# Editing a minibinder against a Bacillales FCP1 homology domain

A phenylalanine on a surface loop marked this site on the target, an FCP1 homology domain-containing protein from Bacillales. The binder was a helical miniprotein of 93 residues. Every structure and outcome here reflects a computational view of the interface, with nothing measured at the bench.

Target sequence (possibly one domain of the protein): MKLIFLDIDGVLVTSNSLIPSDKYFGHTFDPNCVRKFIEILTATKAKIVISSSWREGRTLTQLQSIFRANGLEDCVIGVTPSFNDETIRGIEIQTYLDAFDDLEGFVIIDDEEEMGELEPFLVVTDFRTGITESVKDDVINRLMMNKQ

Starting binder: QDLFDILYDILSKKNPYKAILAIMEYLYEKGGVDYREANKIYDKFRLKYKRRKKKRLPKKEVEELFDEIKEKFGDKLTEENIKDLIKYIKKKP

A model of the two together, with the target as the first chain:
């Protein structure tokens, strides 16, 4: 299984499209970013593990409902653990990876650059634009690179 | 007063994303606060916290959050509501 460790703010919610949701606390996802993210999911068949602060205080079912409300069905399979200290996000992601079976490959999509030893797997976004065409192409290439 | 001290202690020691979500959900669902105003405060502080490496708030930032909640919703923060809010926060995942 291919995995995407996904931030939301600066990835699917951008400073150029700050529209409050009527269905959940927070913003609706930027439609331009959602469109490109659907192309990633279609090309790679990857599943999503949420690494975003949006997971704090929400169940997996609630997060799946938020994604469904934005046109992203049946793609969120889990969340990274949330440690309550100065733990960097890369350690939370690595903890999920260490417990995951049948990993074929993974990428991290995030607008924060500090991932520790996982920085080589990061596709960094700009908070203003989120998932651009070049981010989409980079994610697809990384996840599909080891077909042989 | 004592209840505000308890909320302050919770906010300074807990994950701020959990705390602000729980407070705004409670104020909307039980406190009768307008949804858009609650979401606006949630979003303001969520984005403010996004850049933090440390998951606890400094005292000054907790005071800012309390001041904004009191300014906009102070008449809905009864002693009974604050006790309920503390229970609600403890139930969140």
């Amino acid at each position: 299984m291919k995995l995407i460790f996904l931030d939301i703010d600066g990835v699917l919610v951008t400073s150029n499209s700050l529209i409050p949701s009527d269905k959940y606390f927070g913003h609706t996802f930027d439609p331009n970013c959602v469109r490109k993210f659907i192309e990633i999911l279609t090309a790679t068949k990857a599943k999503i593990v949420i690494s975003s602060s949006w997971r704090e205080g929400r169940t997996l079912t609630q997060l799946q409902s938020i994604f469904r409300a934005n046109g992203l069905e049946d793609c969120v399979i889990g969340v990274t653990p949330s440690f309550n200290d100065e733990t960097i996000r890369g350690i939370e992601i690595q903890t999920y990876l260490d417990a995951f079976d049948d990993l074929e490959g993974f990428v991290i999509i995030d607008d924060e650059e500090e991932m520790g030893e996982l920085e080589p797997f990061l596709v960094v976004t700009d908070f203003r634009t989120g998932i651009t065409e070049s981010v989409k192409d980079d994610v697809i290439n990384r996840l599909m690179m080891n077909k042989q | 007063q004592d209840l505000f001290d308890i909320l302050y202690d919770i906010l300074s020691k807990k994950n701020p994303y959990k705390a602000i979500l729980a407070i705004m959900e409670y104020l909307y669902e039980k406190g009768g606060v307008d949804y858009r105003e609650a979401n606006k405060i949630y979003d303001k502080f969520r984005l403010k916290y996004k850049r933090r490496k440390k998951k606890r708030l400094p005292k000054k930032e907790v005071e800012e959050l309390f001041d904004e909640i009191k300014e906009k919703f102070g008449d809905k923060l009864t002693e009974e509501n604050i006790k309920d809010l503390i229970k609600y926060i403890k139930k969140k995942p």

In the starting model, the binder's second and third helices surrounded target Phe25, and the third ran on toward target Asp7, Asp9 and Asp111. Each mutant was made from, and compared with, the best design so far, called the template. Residues belong to the binder unless labelled as the target's.

## Tyr17→Phe and Glu25→Pro

Following Tyr17→Phe and Glu25→Pro, the complex was predicted to be far less stable. In the template's second helix, Tyr17 lay against target Ser53 and Glu56, and Glu25 against target Phe25. The mutant could not be placed reliably, so its contacts were unknown. Proline lacks the amide hydrogen that a helix needs and may have distorted this one, though the lost tyrosine hydroxyl could also have mattered.

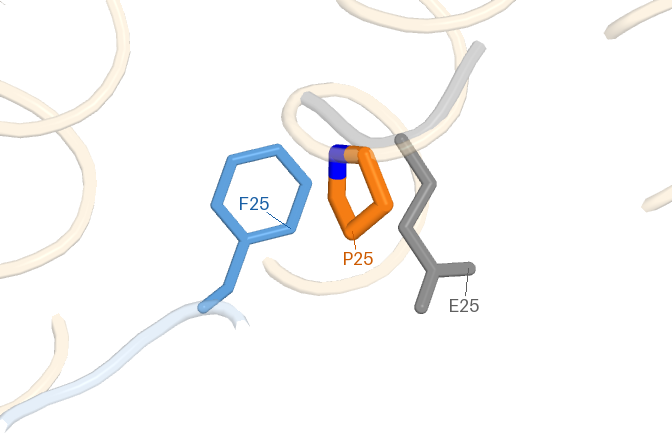
Glu25→Pro near target Phe25, with the mutant laid onto the earlier design's pose, the old side chain gray, the new one orange and the target blue. Throughout, dashed lines are the polar contacts of just the one model drawn; the text follows the consensus of the predictions, so the two can differ.

## Glu25→Ala and Arg51→Tyr

The mutant with Glu25→Ala and Arg51→Tyr was predicted to bind less favorably than the template. Ala25 only grazed target Phe25, where the longer glutamate had rested against the ring. In the third helix, Arg51 had no lasting partner, and Tyr51 just brushed target Phe127. Reduced cover of target Phe25 was a plausible cause, but this mutant alone could not separate the edits.

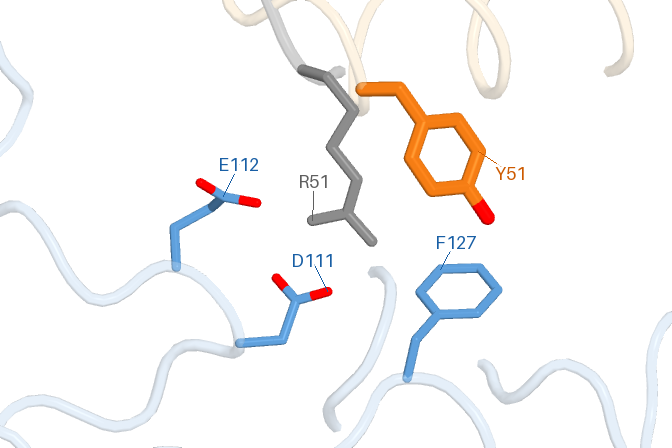
Arg51→Tyr with target Asp111, Glu112 and Phe127.

## Arg51→Tyr

With Arg51→Tyr alone, the modelled grip on the target neither tightened nor loosened. Tyr51 now settled against target Phe127, and Lys18 reached target Gly57, but neither brought a net benefit. Since the tyrosine was tolerated by itself, Glu25→Ala was the likelier cause of the previous loss.

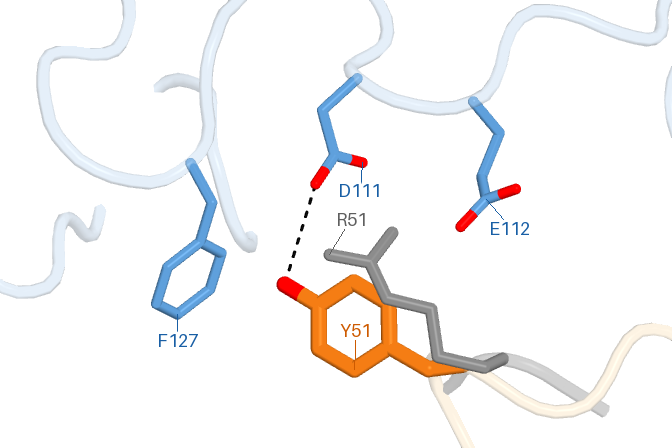
Arg51→Tyr as a single edit, with target Asp111, Glu112 and Phe127.

## Leu21→Ile

Leu21→Ile was predicted to impair binding. From the second helix, Leu21 had spanned target Phe25, Gly57 and Arg58. Ile21 kept the glycine and arginine but lost the phenylalanine. Isoleucine branches closer to the backbone, so it may have had the wrong shape to reach the ring. New polar contacts from Lys55 and Arg56 to target Glu56 and Asp85 did not compensate.

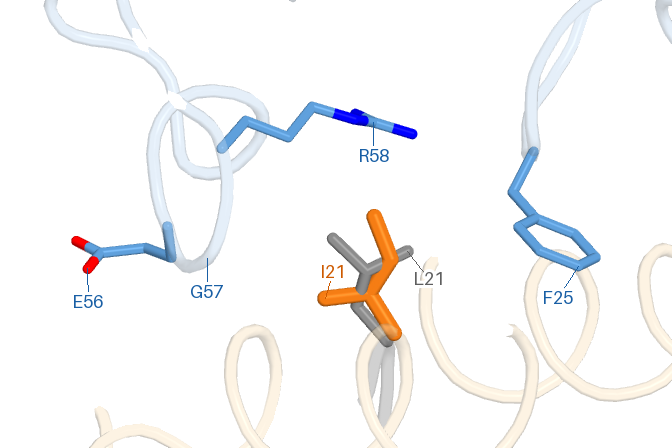
Leu21→Ile with target Phe25, Glu56, Gly57 and Arg58.

## Tyr42→Leu

For the Tyr42→Leu mutant, computed binding was far weaker than the template's. Tyr42, in the third helix, had lain against target Phe25 and Gly26, and with leucine no dependable binding arrangement emerged. A flat ring can lie close to a glycine backbone while also meeting a neighboring aromatic, which the shorter, branched leucine presumably could not do.

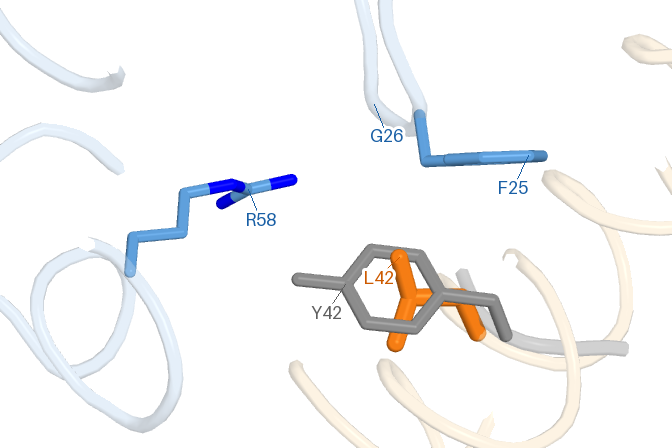
Tyr42→Leu with target Phe25, Gly26 and Arg58.

## Asp43→Asn

Asp43→Asn was a predicted gain for binding. Asp43, in the third helix, had touched target His27 and hydrogen-bonded to it. Asn43 lacked that bond in this model but nestled against both target Gly26 and His27, while Lys53 gained a salt bridge to target Glu112. A neutral amide of similar size may have been easier to bury against the loop, and less repelled by the acidic site. The edit was carried forward into the new template.

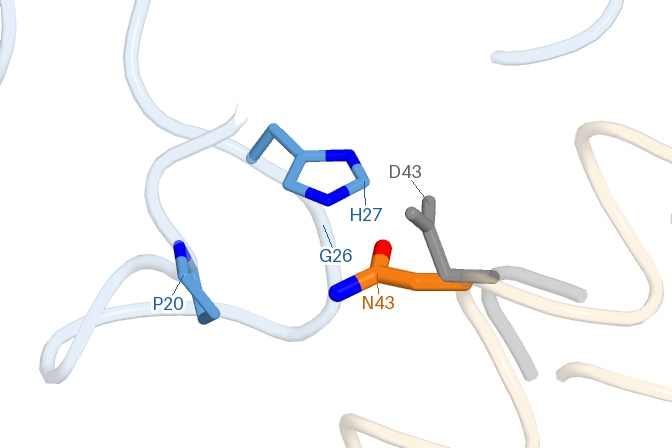
Asp43→Asn with target Pro20, Gly26 and His27.

## Lys18→Arg and Arg46→Gln

After Lys18→Arg and Arg46→Gln, the modelled complex was less stable. Arg18 kept the lysine's contact with target Glu56, formed a salt bridge to it and also touched target Gly57. In the third helix, Arg46 had made a salt bridge with target Asp9, hydrogen-bonded to target His27 and leaned on target Trp54. Gln46 managed only a hydrogen bond to target Asp9. The lost charge and reach at position 46 seemed the likelier cause, although neither edit was tried alone.

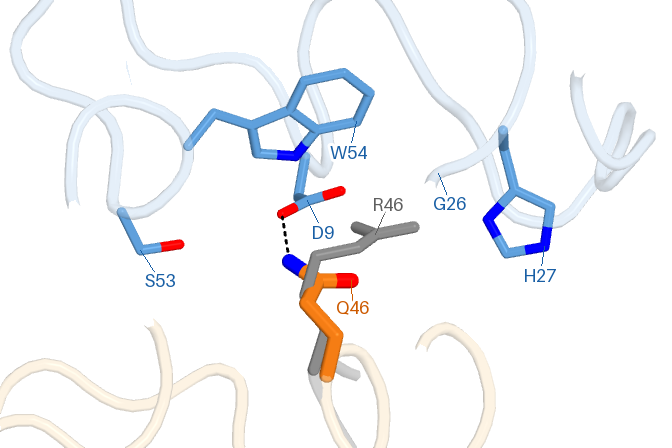
Arg46→Gln with target Asp9, Gly26, His27, Ser53 and Trp54.

## Lys53→Arg

The Lys53→Arg mutant was computed to bind about as favorably as the template. Either side chain reached from this binder loop to form a salt bridge with target Glu112, consistent with the positive charge they share.

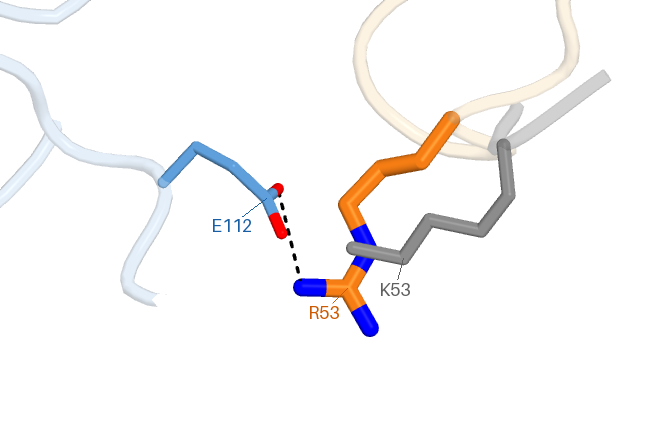
Lys53→Arg with target Glu112, the old binder laid onto the new pose.

## Asn43→His and Lys55→Leu

With Asn43→His and Lys55→Leu, the predicted grip loosened greatly. His43 touched target His27 and hydrogen-bonded to it, but gave up target Gly26. In the loop, Leu55 found no stable partner, whereas Lys55 had bonded to the backbone of target Phe83 and paired with target Glu92. Arg46 also switched its hydrogen bond from target His27 to target Ser53, and Lys53 lost its salt bridge. A bulkier residue at 43, the missing charge at 55, or both could have been responsible.

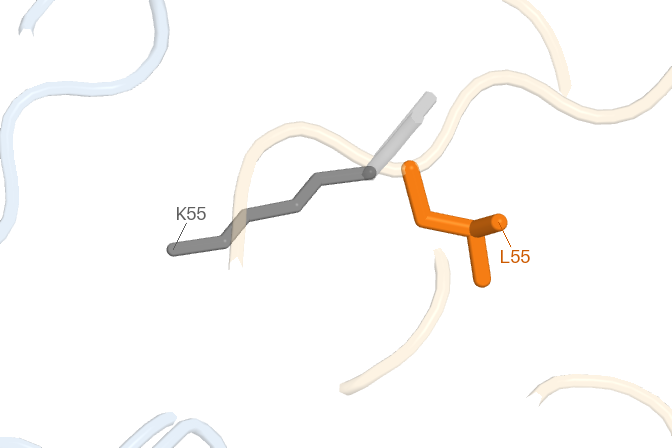
Lys55→Leu with the old binder laid onto the new pose and no target residue close enough to draw.

## Asn43→Phe and Leu47→Ile

Together, Asn43→Phe and Leu47→Ile were expected to impair binding. Phe43 met target Leu18 and His27 but left target Gly26. One helical turn along, Ile47 lost the leucine's contact with target Leu18 and only skimmed target Phe127. Arg46 again traded target His27 for target Ser53. Both rings tried at position 43 thus coincided with the same rearrangement, hinting at crowding, though each came with another edit.

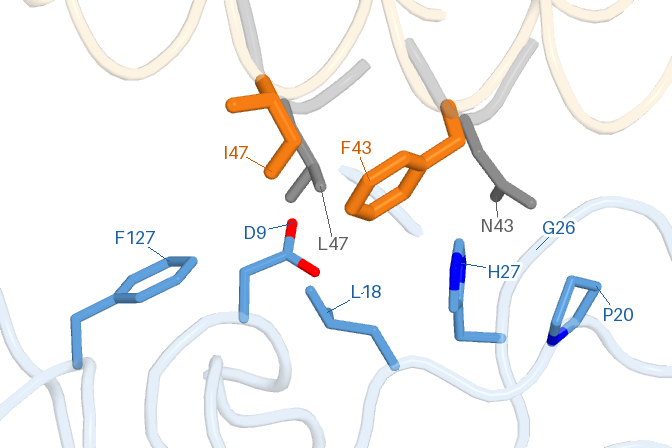
Asn43→Phe and Leu47→Ile with target Asp9, Leu18, Pro20, Gly26, His27 and Phe127.

## Lys54→Asn

Computed binding of the Lys54→Asn mutant was on par with the template's. Neither residue at this loop position engaged the target consistently. The salt bridges of Lys53 and Lys55 disappeared, while Lys18 reached target Gly57 and Arg51 met target Phe127, suggesting that the loop's ion pairs were dispensable or easily offset.

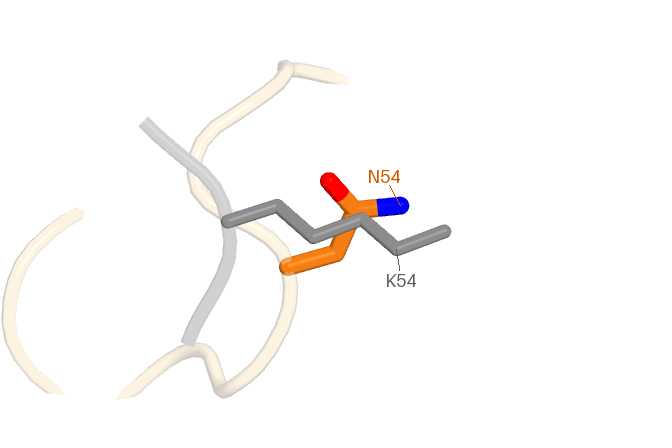
Lys54→Asn with the old binder laid onto the new pose and no target residue within drawing range.

## Glu25→Gln

Glu25→Gln was predicted to be binding-neutral. Glutamine rested against target Phe25 just as glutamate had. Taken with the alanine mutant, this suggested that position 25 needed enough length to cover the ring, and that its charge mattered little.

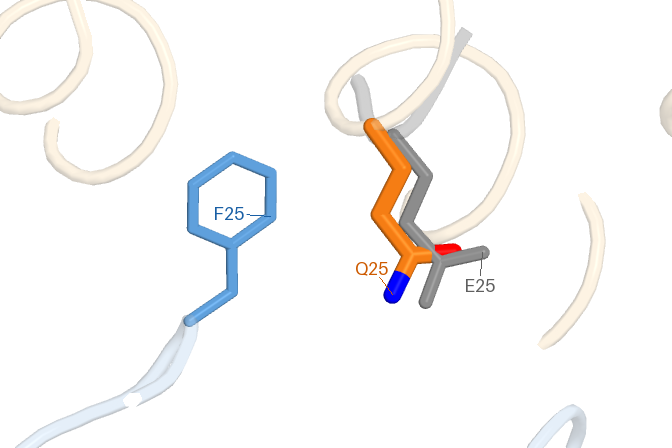
Glu25→Gln beside target Phe25.

## Tyr35→Trp

Following Tyr35→Trp, the predicted complex was about equally stable. Tyr35, early in the third helix, had touched target Asp22 and Phe25 and hydrogen-bonded to the backbone of target Ser21 and Tyr24. Trp35 kept only the bond to target Ser21 but spread along target Asp22, Lys23, Tyr24 and Phe25. The loop accommodated a larger ring without evident benefit.

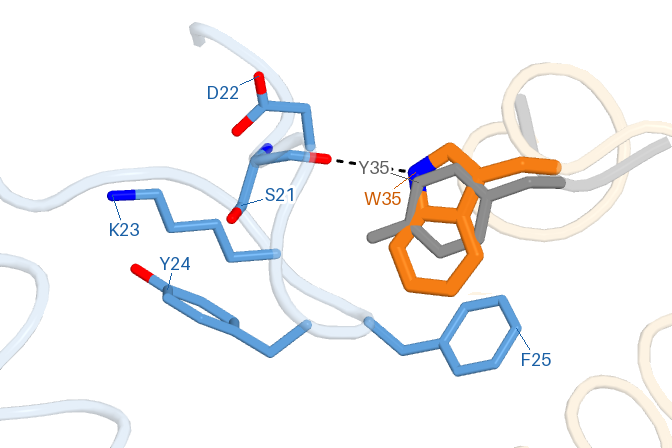
Tyr35→Trp with target Ser21, Asp22, Lys23, Tyr24 and Phe25.

## Asn39→Glu and Arg56→His

In simulations, the mutant carrying Asn39→Glu and Arg56→His was predicted to bind about as well as the template. In the third helix, Glu39 reproduced the asparagine's hydrogen bonds to the backbone of target Ser21 and Gly26, and its contact with target Phe25. Loop position 56 stayed marginal, grazing target Glu86 instead of target Asp85. The preserved contacts at 39 probably explained why little changed.

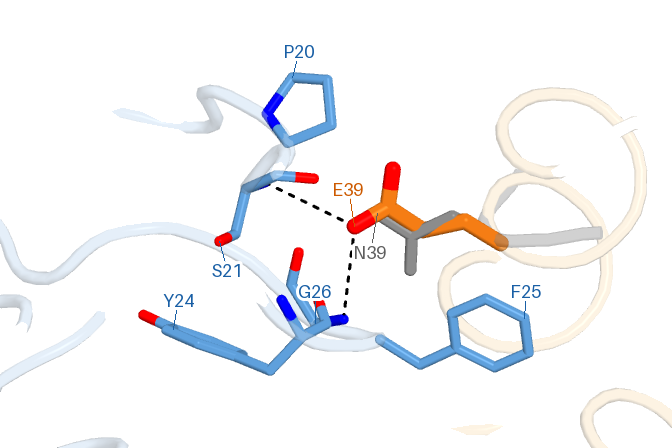
Asn39→Glu with target Pro20, Ser21, Tyr24, Phe25 and Gly26.

## Lys30→Glu and Glu61→Asp

With Lys30→Glu and Glu61→Asp, the computed grip stayed much the same. These positions, in the second and fourth helices, had no persistent contact with the target before or after. That presumably explained why even a charge reversal was tolerated.

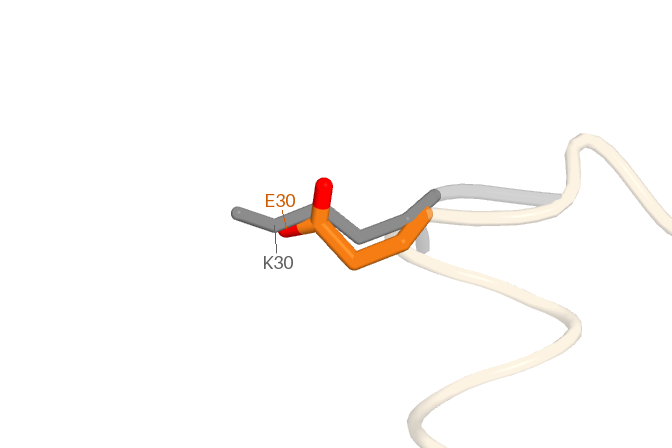
Lys30→Glu, with no target residue near enough to be shown.

## Met24→Ala and Tyr35→Phe

The pair Met24→Ala and Tyr35→Phe was predicted to improve binding. Ala24, in the second helix, still touched target Phe25 despite its smaller size. Phe35 lacked the hydroxyl needed for the backbone hydrogen bonds, but lay against target Asp22, Tyr24 and Phe25. Elsewhere, Lys14 and Lys50 gained salt bridges to target Glu86 and Glu112, respectively, while Lys53 and Lys55 lost theirs. Trimming the side chains may have let the target loop seat more comfortably, but neither edit could be credited alone. Both were carried forward into the new template.

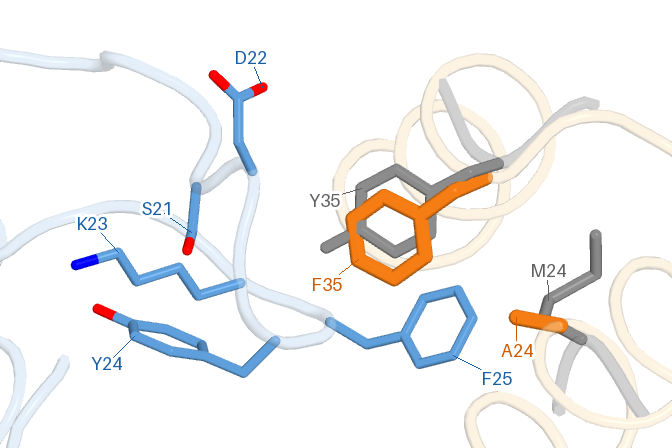
Tyr35→Phe and Met24→Ala with target Ser21, Asp22, Lys23, Tyr24 and Phe25.

## Lys55→Arg

For the Lys55→Arg mutant, predicted binding matched the template's. By now Lys55 had no regular partner on the target, and arginine found none either. Lys50 lost its salt bridge to target Glu112 with no apparent cost.

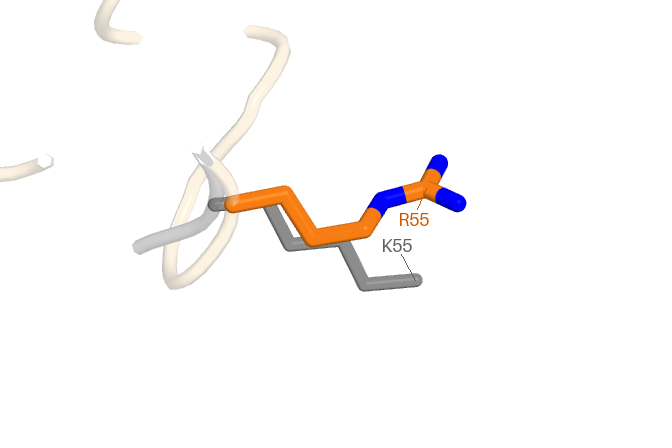
Lys55→Arg, with no target residue close enough to appear.

## The final design

The best design overall carried Met24→Ala, Tyr35→Phe and Asp43→Asn. It was predicted to bind far better than the starting binder, with a confidently modelled interface in which Asn43 hydrogen-bonded to target His27 and the backbone of target Gly26.

Final binder: QDLFDILYDILSKKNPYKAILAIAEYLYEKGGVDFREANKIYNKFRLKYKRRKKKRLPKKEVEELFDEIKEKFGDKLTEENIKDLIKYIKKKP

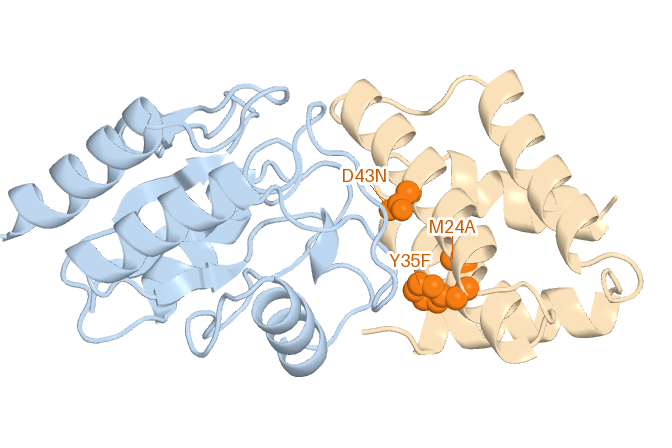
The whole final complex, with the target pale blue, the binder pale orange and the side chains that differ from the start as orange spheres.

## What this target wants from a binder

The predictions favored a well-fitted pocket around target Phe25. Its best-supported parts were leucine at 21 and tyrosine at 42, along with a side chain as long as glutamate or glutamine at 25. Alanine at 24 and phenylalanine at 35 were favored as a pair. Tyr28 and Ala38 also lined the pocket but were never varied. Beside it, the models accepted asparagine or glutamate at 39 to bond with the target backbone, and preferred a small neutral amide at 43 against target Gly26 and His27.

At the acidic patch, the favored design set Arg46 against target Asp9, and the unvaried Lys50 against target Asp7, Asp111 and Glu112. Extra aromatic contact at 51 and the edits tried at loop positions 53, 54 and 56 offered no predicted gain.

The predictions argued most directly against isoleucine at 21 and leucine at 42. On the less certain evidence of paired edits, they also disfavored proline or alanine at 25, bulky rings at 43 and removing the arginine at 46.